Q: The target is phosphoenolpyruvate--glycerone phosphotransferase from the Terrabacteria group: MTVSLVIVSHSERLAHGVAELAGQMAQGEVTIAVAGGSADGSLGTSIDKVMDALQQANSPDGTLVLLDLGSAVMTTEMAIEALAPEQAERIKISSAPLVEGAVIAAVEASTGSNLDEVAQAAEGAVMVPKVRDKESE

The starting binder is a nanobody, numbered sequentially rather than by an antibody scheme: QVQLQESGGGLVQPGGSLRLSCAASGFVSSILVMRWYRQAPGEEREFVAFIKISDGKTNYADSVKGRFTISRDNGKNTLYLQMNSLKPEDTAVYFCVAFTRMLDMSWGQGTQVTVSS

Backbone model:
């Protein structure tokens, strides 16, 4: 078993797209579940979808949750609160950027790192620039 | 930026062995994980093996477990794939891949392995 990931997004399509990218980087070695959109698939979040994703991704090694926007935090916290305390204790919500965080978390988890290590790796994504500044050479 | 160059492919009979090499250059200190992938004609690219740079942990696709060994030379930034007991279904182009802390994936150009009786 490895640390698992849950992608929570206001957009169902965005959640699946991030899971696809992160899953390719981990080559199917990591369970990645998604909770995207409102119950009817429109933009928003759903406690029930997040609960379902957390149950799908339940792992003795723990689960890292990545969010598209901070407004998904309350929905996620409410879903976690509804779980058994033993599972809830093994879940961390990441403040990492969604796409970069999910990719590095998936790669880190795929190599057997524990939850704290996976969470820390994901947080490090904020320090990685996408665009090289020519003046800083 | 990391550059990768594979070598060691060729034609071999079933049951034979080959050792692939992947030389890494450039910003090699940024590499977190190295992997081998392969792609047969008309097929999707498939995972073969990985090695985690920080602790040397490895894993393999089920189809190659017990026959293939991934390793690296600590001093030379070279990744190896020892392939034993080769089968016709191992015929593919083999790619070396590096994932870096910059969240980049760098791919080599590939090396052809052909297993034919």
């Amino acid at each position: 078993m490895t640390v698992s990931l849950v992608i929570v997004s206001h957009s169902e399509r965005l959640a699946h797209g991030v899971a696809e990218l992160a899953g390719q980087m981990a080559q199917g070695e990591v369970t990645i579940a998604v909770a995207g959109g409102s119950a009817d698939g429109s933009l928003g979040t759903s406690i029930d979808k997040v609960m379902d994703a957390l149950q799908q991704a339940n792992s003795p090694d723990g689960t890292l949750v990545l969010l598209d926007l901070g407004s998904a935090v309350m929905t996620t916290e409410m879903a976690i609160e509804a779980l058994a305390p033993e599972q809830a204790e093994r879940i961390k919500i990441s403040s990492a950027p969604l796409v970069e965080g999910a990719v590095i978390a998936a790669v880190e988890a795929s190599t057997g790192s524990n939850l704290d290590e996976v969470a820390q790796a994901a947080e490090g994504a904020v320090m990685v620039p996408k665009v090289r500044d020519k003046e800083s050479e | 930026q990391v550059q990768l160059q594979e070598s060691g492919g060729g034609l071999v009979q079933p049951g034979g062995s080959l050792r692939l090499s992947c030389a890494a250059s450039g910003f090699v200190s940024s590499i977190l994980v190295m992997r081998w992938y392969r792609q047969a004609p008309g097929e999707e690219r498939e995972f073969v093996a990985f090695i985690k740079i920080s602790d040397g942990k490895t894993n393999y696709a089920d189809s190659v477990k017990g026959r293939f060994t991934i390793s690296r030379d600590n001093g030379k930034n070279t990744l190896y794939l020892q392939m034993n007991s080769l089968k016709p279904e191992d015929t593919a182009v083999y790619f070396c891949v590096a994932f870096t802390r910059m969240l980049d994936m760098s791919w080599g150009q590939g090396t052809q392995v052909t297993v034919s009786s």

A: All complexes here are modeled, and the binding outcomes drawn from them are predictions, not measurements.

Q: Is N59V+F99Y+L103M an upgrade over the starting binder?

A: No, it's a predicted downgrade, so the start remains the running best. CDR2 loses an amide, while CDR3 gains a hydroxyl and a more flexible side chain. Neither design settles into a reliable position on the target, so contacts cannot explain the difference.

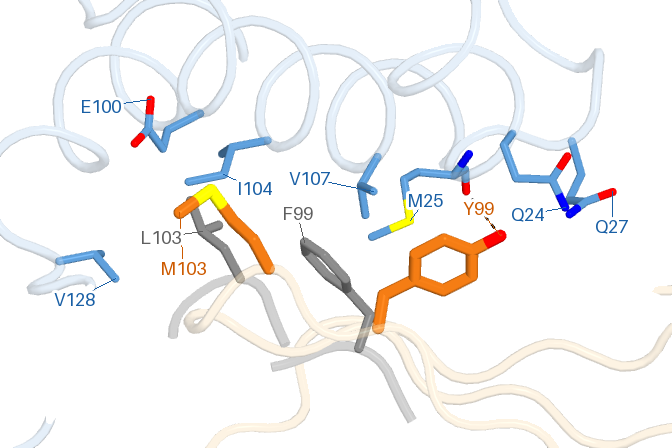
L103M and F99Y are shown with old side chains in gray, new ones in orange, and target residues including Met25, Ile104 and Val107 in blue. Dashes in these pictures mark polar contacts in a single prediction; the discussion ignores those that don't recur across predictions.

Q: Is the K57R+M102Y variant going to bind the target worse?

A: No, it is predicted to bind far better and becomes the running best. The binder now has a credible placement. Its CDR2 Arg57 hydrogen-bonds to target Ser113 and the Thr111 backbone, while its CDR3 Tyr102 rests against target Arg132. Arginine offers several hydrogen-bond donors and an aromatic ring suits an arginine's flat face, so either mutation or both could be responsible.

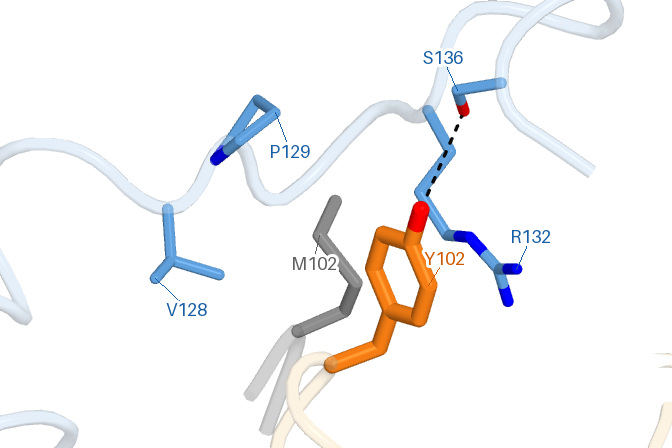
M102Y is shown with target Val128, Pro129, Arg132 and Ser136.

Q: With those two carried forward, is L32N+Y102F a gain or a loss for binding?

A: A predicted loss. Binder position 32 makes no lasting contact either way. Binder Phe102 still meets target Arg132 and adds Pro129, so the contacts don't explain the drop.

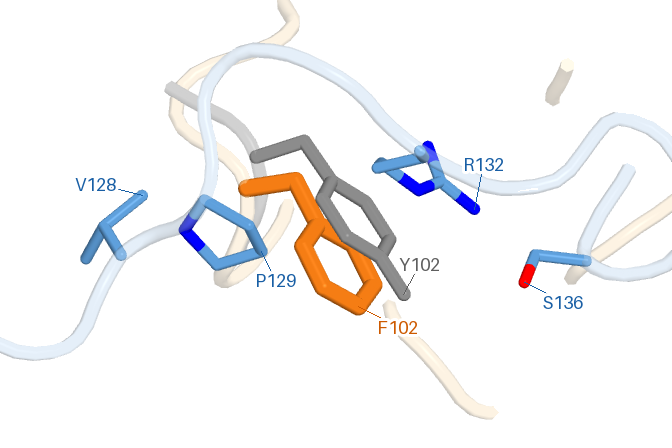
Y102F is shown with target Val128, Pro129, Arg132 and Ser136.

Q: Is F50N+F99K an upgrade over the running best?

A: No, it's a large predicted downgrade, with no dependable binding position. In the running best, binder Phe50 lies against target Thr111, and binder Phe99 covers the target's helical Val103 and Val107. An amide and a charged side chain probably make poor substitutes for that nonpolar packing.

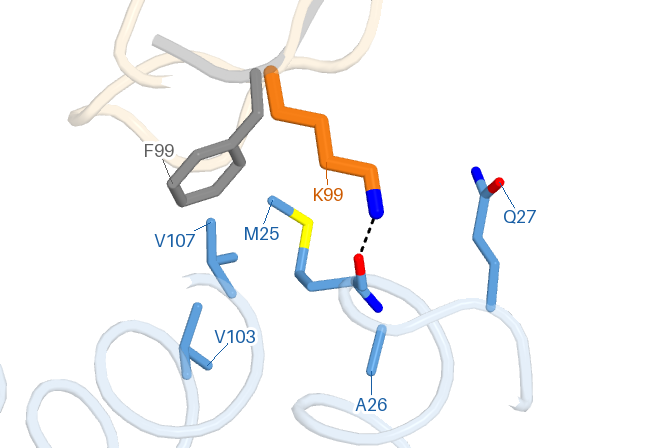
F99K is shown with target residues including Met25, Val103 and Val107.

Q: Is Y102R+D104E+M105E going to bind worse?

A: Yes, worse in the model. Binder Glu104 forms a salt bridge with target Arg132, which Asp104 only grazes, but binder Arg102 brings a positive charge close to that same arginine. Binder Glu105 keeps methionine's contact with target Met25 but not Gln27. Elsewhere, binder Phe47 reaches target Gln27, and binder Arg35 loses its hydrogen bond to target Ser110. Repulsion and lost contacts may outweigh the bridge.

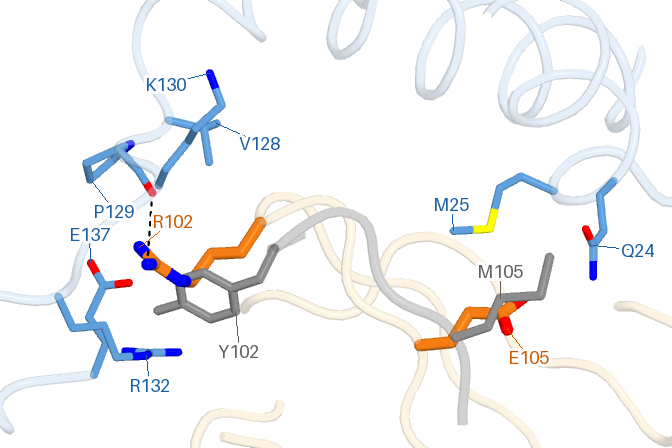
Y102R and M105E are shown with target residues including Met25, Pro129 and Arg132.

Q: Is F50I+K52R a gain or a loss, in your view?

A: Seemingly a large loss, with no clear placement in the predicted complex. In the running best, binder Lys52 forms a salt bridge with target Glu108, hydrogen-bonds to target Ser113, and joins binder Phe50 against target Thr111. Arginine keeps the charge but may not fit this arrangement, though removing the neighboring ring could also be responsible.

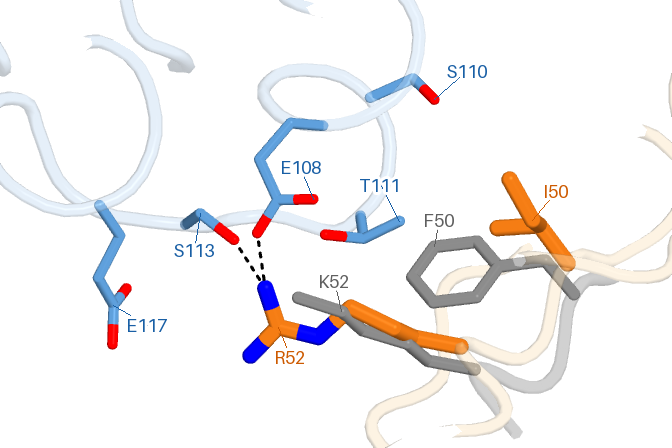
K52R and F50I are shown with target residues including Glu108, Thr111 and Ser113.

Q: Is R35M+F50P+F99R an upgrade?

A: No, it's a steep computed downgrade, and the docking becomes uncertain. Methionine cannot reproduce binder Arg35's hydrogen bonds to target Ser110 and the Met25 backbone. The binder also loses two contacting rings, with proline possibly distorting its strand and arginine bringing charge toward the target's valines.

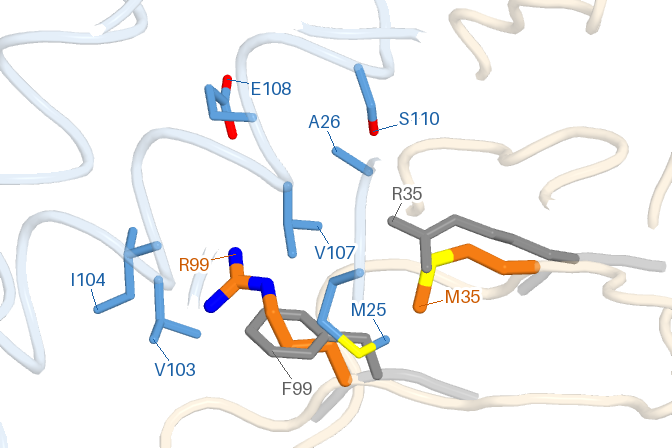
F99R and R35M are shown with target residues including Met25, Val103, Val107 and Ser110.

Q: Is F27L+R57K+L103F going to bind worse?

A: Yes, it is expected to. Binder Phe103 extends leucine's contacts with target Glu100 and Ile104 to Val103, Ala125 and Val128, and binder Phe99 also reaches Ile104. However, binder Lys57 keeps the bond to target Thr111 without the one to Ser113, and binder position 27 trades packing against target Ser136 for a glancing touch on Arg132. Broader packing alone doesn't guarantee improvement.

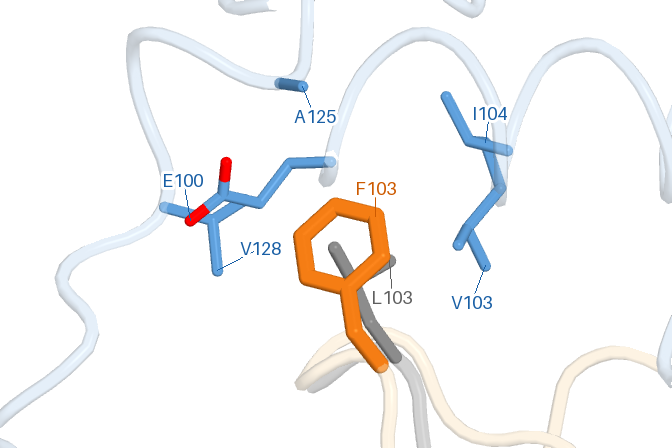
L103F is shown with target Glu100, Val103, Ile104, Ala125 and Val128.

Q: Would you call F50L+F99M a gain or a loss?

A: A loss, by the prediction. Binder Leu50 keeps target Thr111 and adds Ser110, but binder Met99 retains only Val107 of the target's valine pair. Binder Arg57 exchanges its bond to target Thr111 for a salt bridge with Glu117. Binder Asn59 bonds to the target's Ser110 backbone and binder Leu103 reaches target Val103, yet these additions apparently fail to compensate.

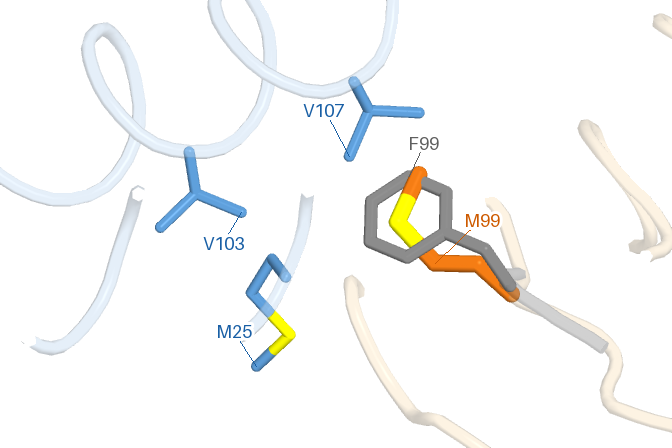
F99M is shown with target Met25, Val103 and Val107.

Q: Is R35I+R57H an upgrade over the running best?

A: No, it's a major predicted downgrade, leaving no trustworthy placement. Both binder arginines hydrogen-bond to the target, Arg35 at Met25 and Ser110, and Arg57 at Thr111 and Ser113. Isoleucine's side chain cannot donate such bonds, and histidine probably lacks the reach.

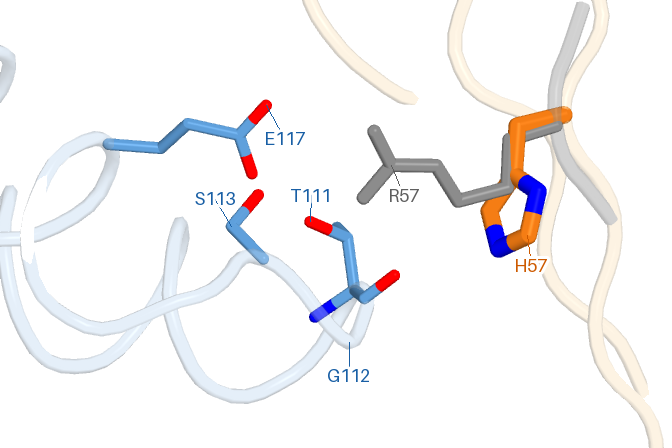
R57H, with the variant laid onto the earlier design's pose, is shown with target Thr111, Gly112, Ser113 and Glu117.

Q: Is F27I+F99V+D104S going to bind worse?

A: Yes, the model says worse. Binder position 27 loses target Ser136, binder Val99 reaches target Val107 but not Val103, and binder position 104 merely brushes target Met25 instead of Arg132. Binder Arg35 and Leu103 pick up target Gln27 and Val103, respectively. The result again fits a preference for phenylalanine at 99, without isolating it.

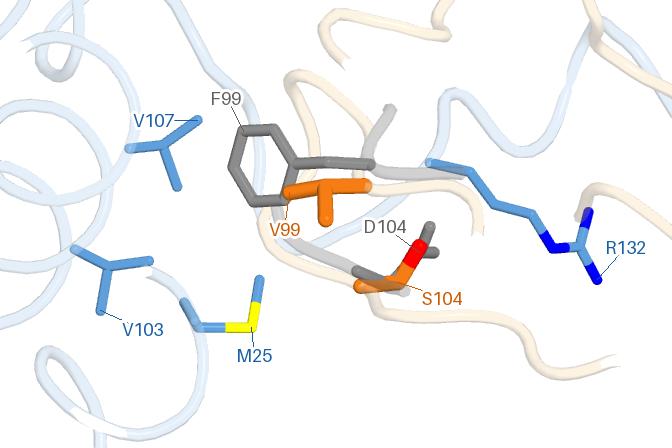
F99V and D104S are shown with target Met25, Val103, Val107 and Arg132.

Q: Is F27Q+F50M+K52R a gain or a loss?

A: Seemingly a heavy loss, as the modeled binder has no settled position. The mutations disturb binder Phe27's contact with target Ser136 and the binder's grip around target Glu108, Thr111 and Ser113. K52R again accompanies a change at 50, so their effects cannot be separated.

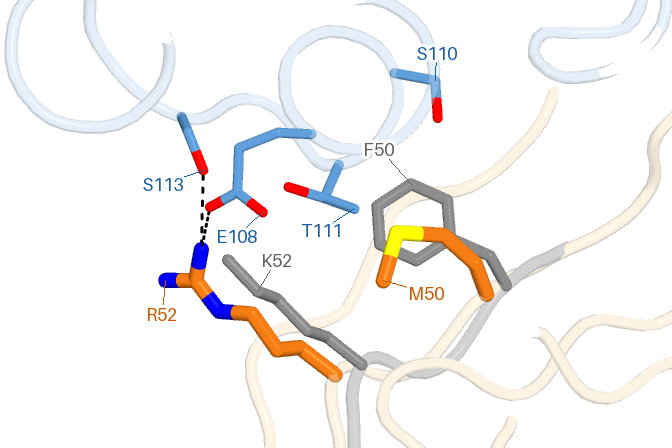
K52R and F50M are shown with target Glu108, Ser110, Thr111 and Ser113.

Q: Is R57M+D104E an upgrade?

A: No, it's a large predicted downgrade, without a convincing docked arrangement. Methionine cannot supply binder Arg57's hydrogen bonds to target Thr111 and Ser113. That seems the likelier cause, since D104E only lengthens an acidic side chain that skims target Arg132.

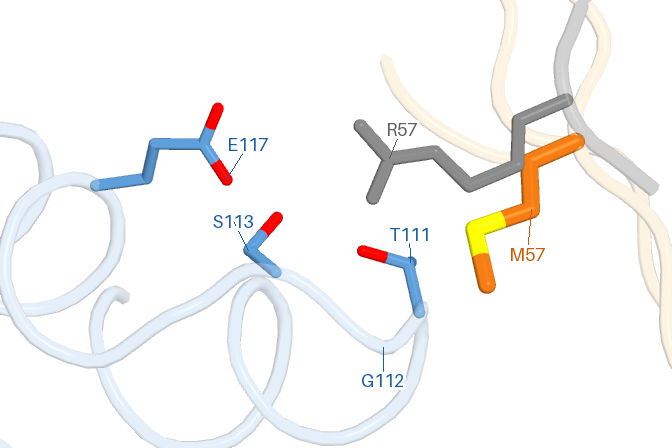
R57M is shown with target Thr111, Gly112, Ser113 and Glu117.

Q: Is F99S+R101K+M105L going to bind worse?

A: Yes, far worse by prediction, and its placement is unresolved. Small, polar serine probably cannot replace binder Phe99 over target Val103 and Val107. The other mutations are chemically milder, affecting binder Arg101, which hardly meets target Val128, and binder Met105, which lies against target Met25 and Gln27.

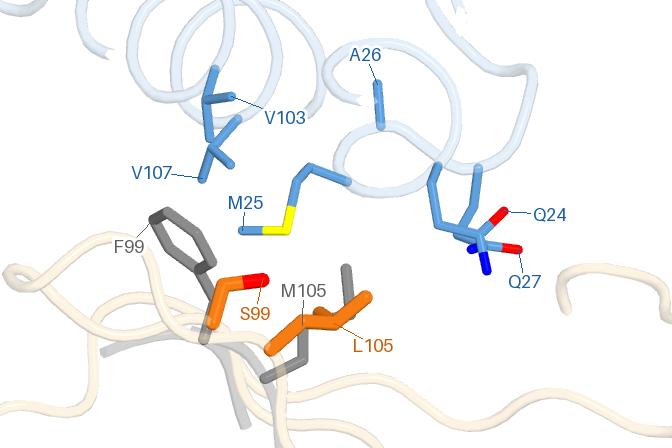
F99S and M105L are shown with target residues including Met25, Gln27, Val103 and Val107.

Q: Is D104E+M105L a gain or a loss, in your view?

A: A predicted gain, and it becomes the running best. Binder Glu104, one carbon longer than aspartate, turns a faint contact with target Arg132 into a salt bridge, while binder Leu105 preserves the packing against target Met25 and Gln27. Binder Arg35 shifts its backbone bond from target Met25 to Ala26 and leans on Gln27, whose backbone now bonds to binder Tyr37. The bridge plausibly helps here because, unlike in the earlier D104E variants, the binder keeps both Arg57 and Tyr102, though leucine may contribute too.

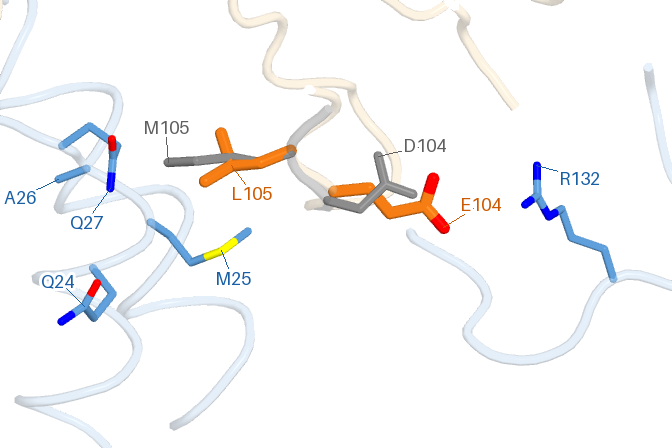
M105L and D104E are shown with target residues including Met25, Ala26, Gln27 and Arg132.

Q: Is I53L+R101S an upgrade over this new running best?

A: No, it's a sideways move in the prediction, and neither mutation is kept. Binder position 53 has no persistent target contact, and binder position 101 only grazes target Val128 with either side chain, which fits the lack of change.

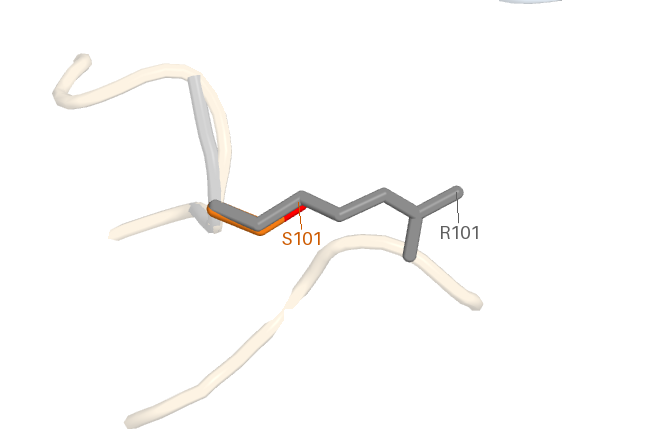
R101S is shown with no target residue close enough to draw.

Q: Is L32Q+M34L+R101S going to bind worse?

A: No, it is predicted to bind better and becomes the running best. The binder's CDR1 positions 32 and 34 make no stable target contact before or after, and its position 101 still just skims target Val128. The contacts don't explain the gain, and no single mutation can take the credit.

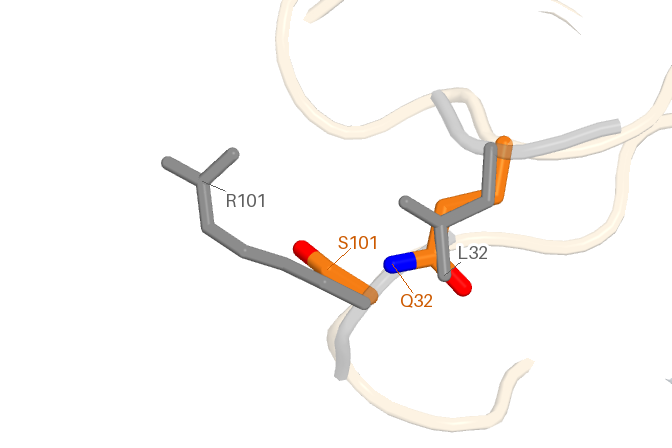
R101S and L32Q are shown with no target residue close enough to draw.

Q: Is F50L+L105F a gain or a loss?

A: Seemingly neither; the prediction is a wash, so the running best stands. Binder Leu50 adds target Ser110 to Thr111, and binder Phe105 spreads from target Met25 to Gln24, Val103 and Val107. Binder Val33 also meets target Val107, and binder Arg35 and Tyr37 meet target Met25. But binder Tyr37, Lys52 and Arg57 lose their hydrogen bonds to target Gln27, Ser113 and Thr111, respectively, which may cancel the extra packing.

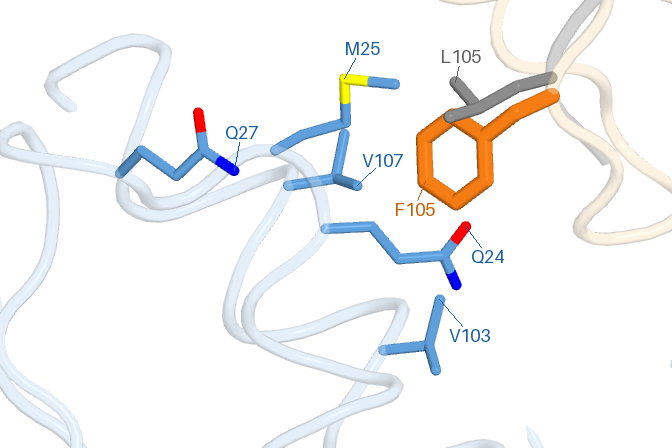
L105F is shown with target Gln24, Met25, Gln27, Val103 and Val107.

Q: Which design is best overall?

A: The one carrying L32Q+M34L+K57R+R101S+M102Y+D104E+M105L. It is predicted to bind far better than the start, with moderate confidence in its modeled interface.

Its sequence is: QVQLQESGGGLVQPGGSLRLSCAASGFVSSIQVLRWYRQAPGEEREFVAFIKISDGRTNYADSVKGRFTISRDNGKNTLYLQMNSLKPEDTAVYFCVAFTSYLELSWGQGTQVTVSS

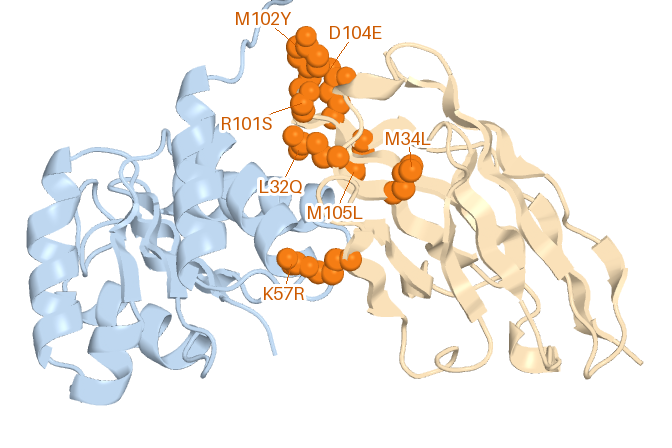
The final complex is shown with the target in pale blue, the binder in pale orange, and side chains that differ from the start as orange spheres.

Q: What does this target want from a binder?

A: The predictions favor a hydrophobic CDR3 core against the target's helices. Binder Phe99 covers target Met25, Val103 and Val107, binder Leu103 meets target Glu100, Val103, Ile104 and Val128, and binder Leu105 rests on target Met25.

Around that core, they favor long hydrogen-bond donors: binder Arg35 for target Ala26 and Ser110, binder Lys52 for target Glu108 and Ser113, and binder Arg57 for target Thr111 and Ser113. Binder Val33 and Phe50 give target Thr111 nonpolar cover, and the framework's Tyr37 and Trp107 meet target Gln27. Target Arg132 is best matched by the binder's aromatic Tyr102 and acidic Glu104.

They disfavor variants that replace binder Phe99, Arg35, Lys52 or Arg57, or put positive charge beside target Arg132, and extra bulk brings no predicted benefit when hydrogen bonds are lost along with it. Because every variant combines mutations, these preferences at single positions remain inferences.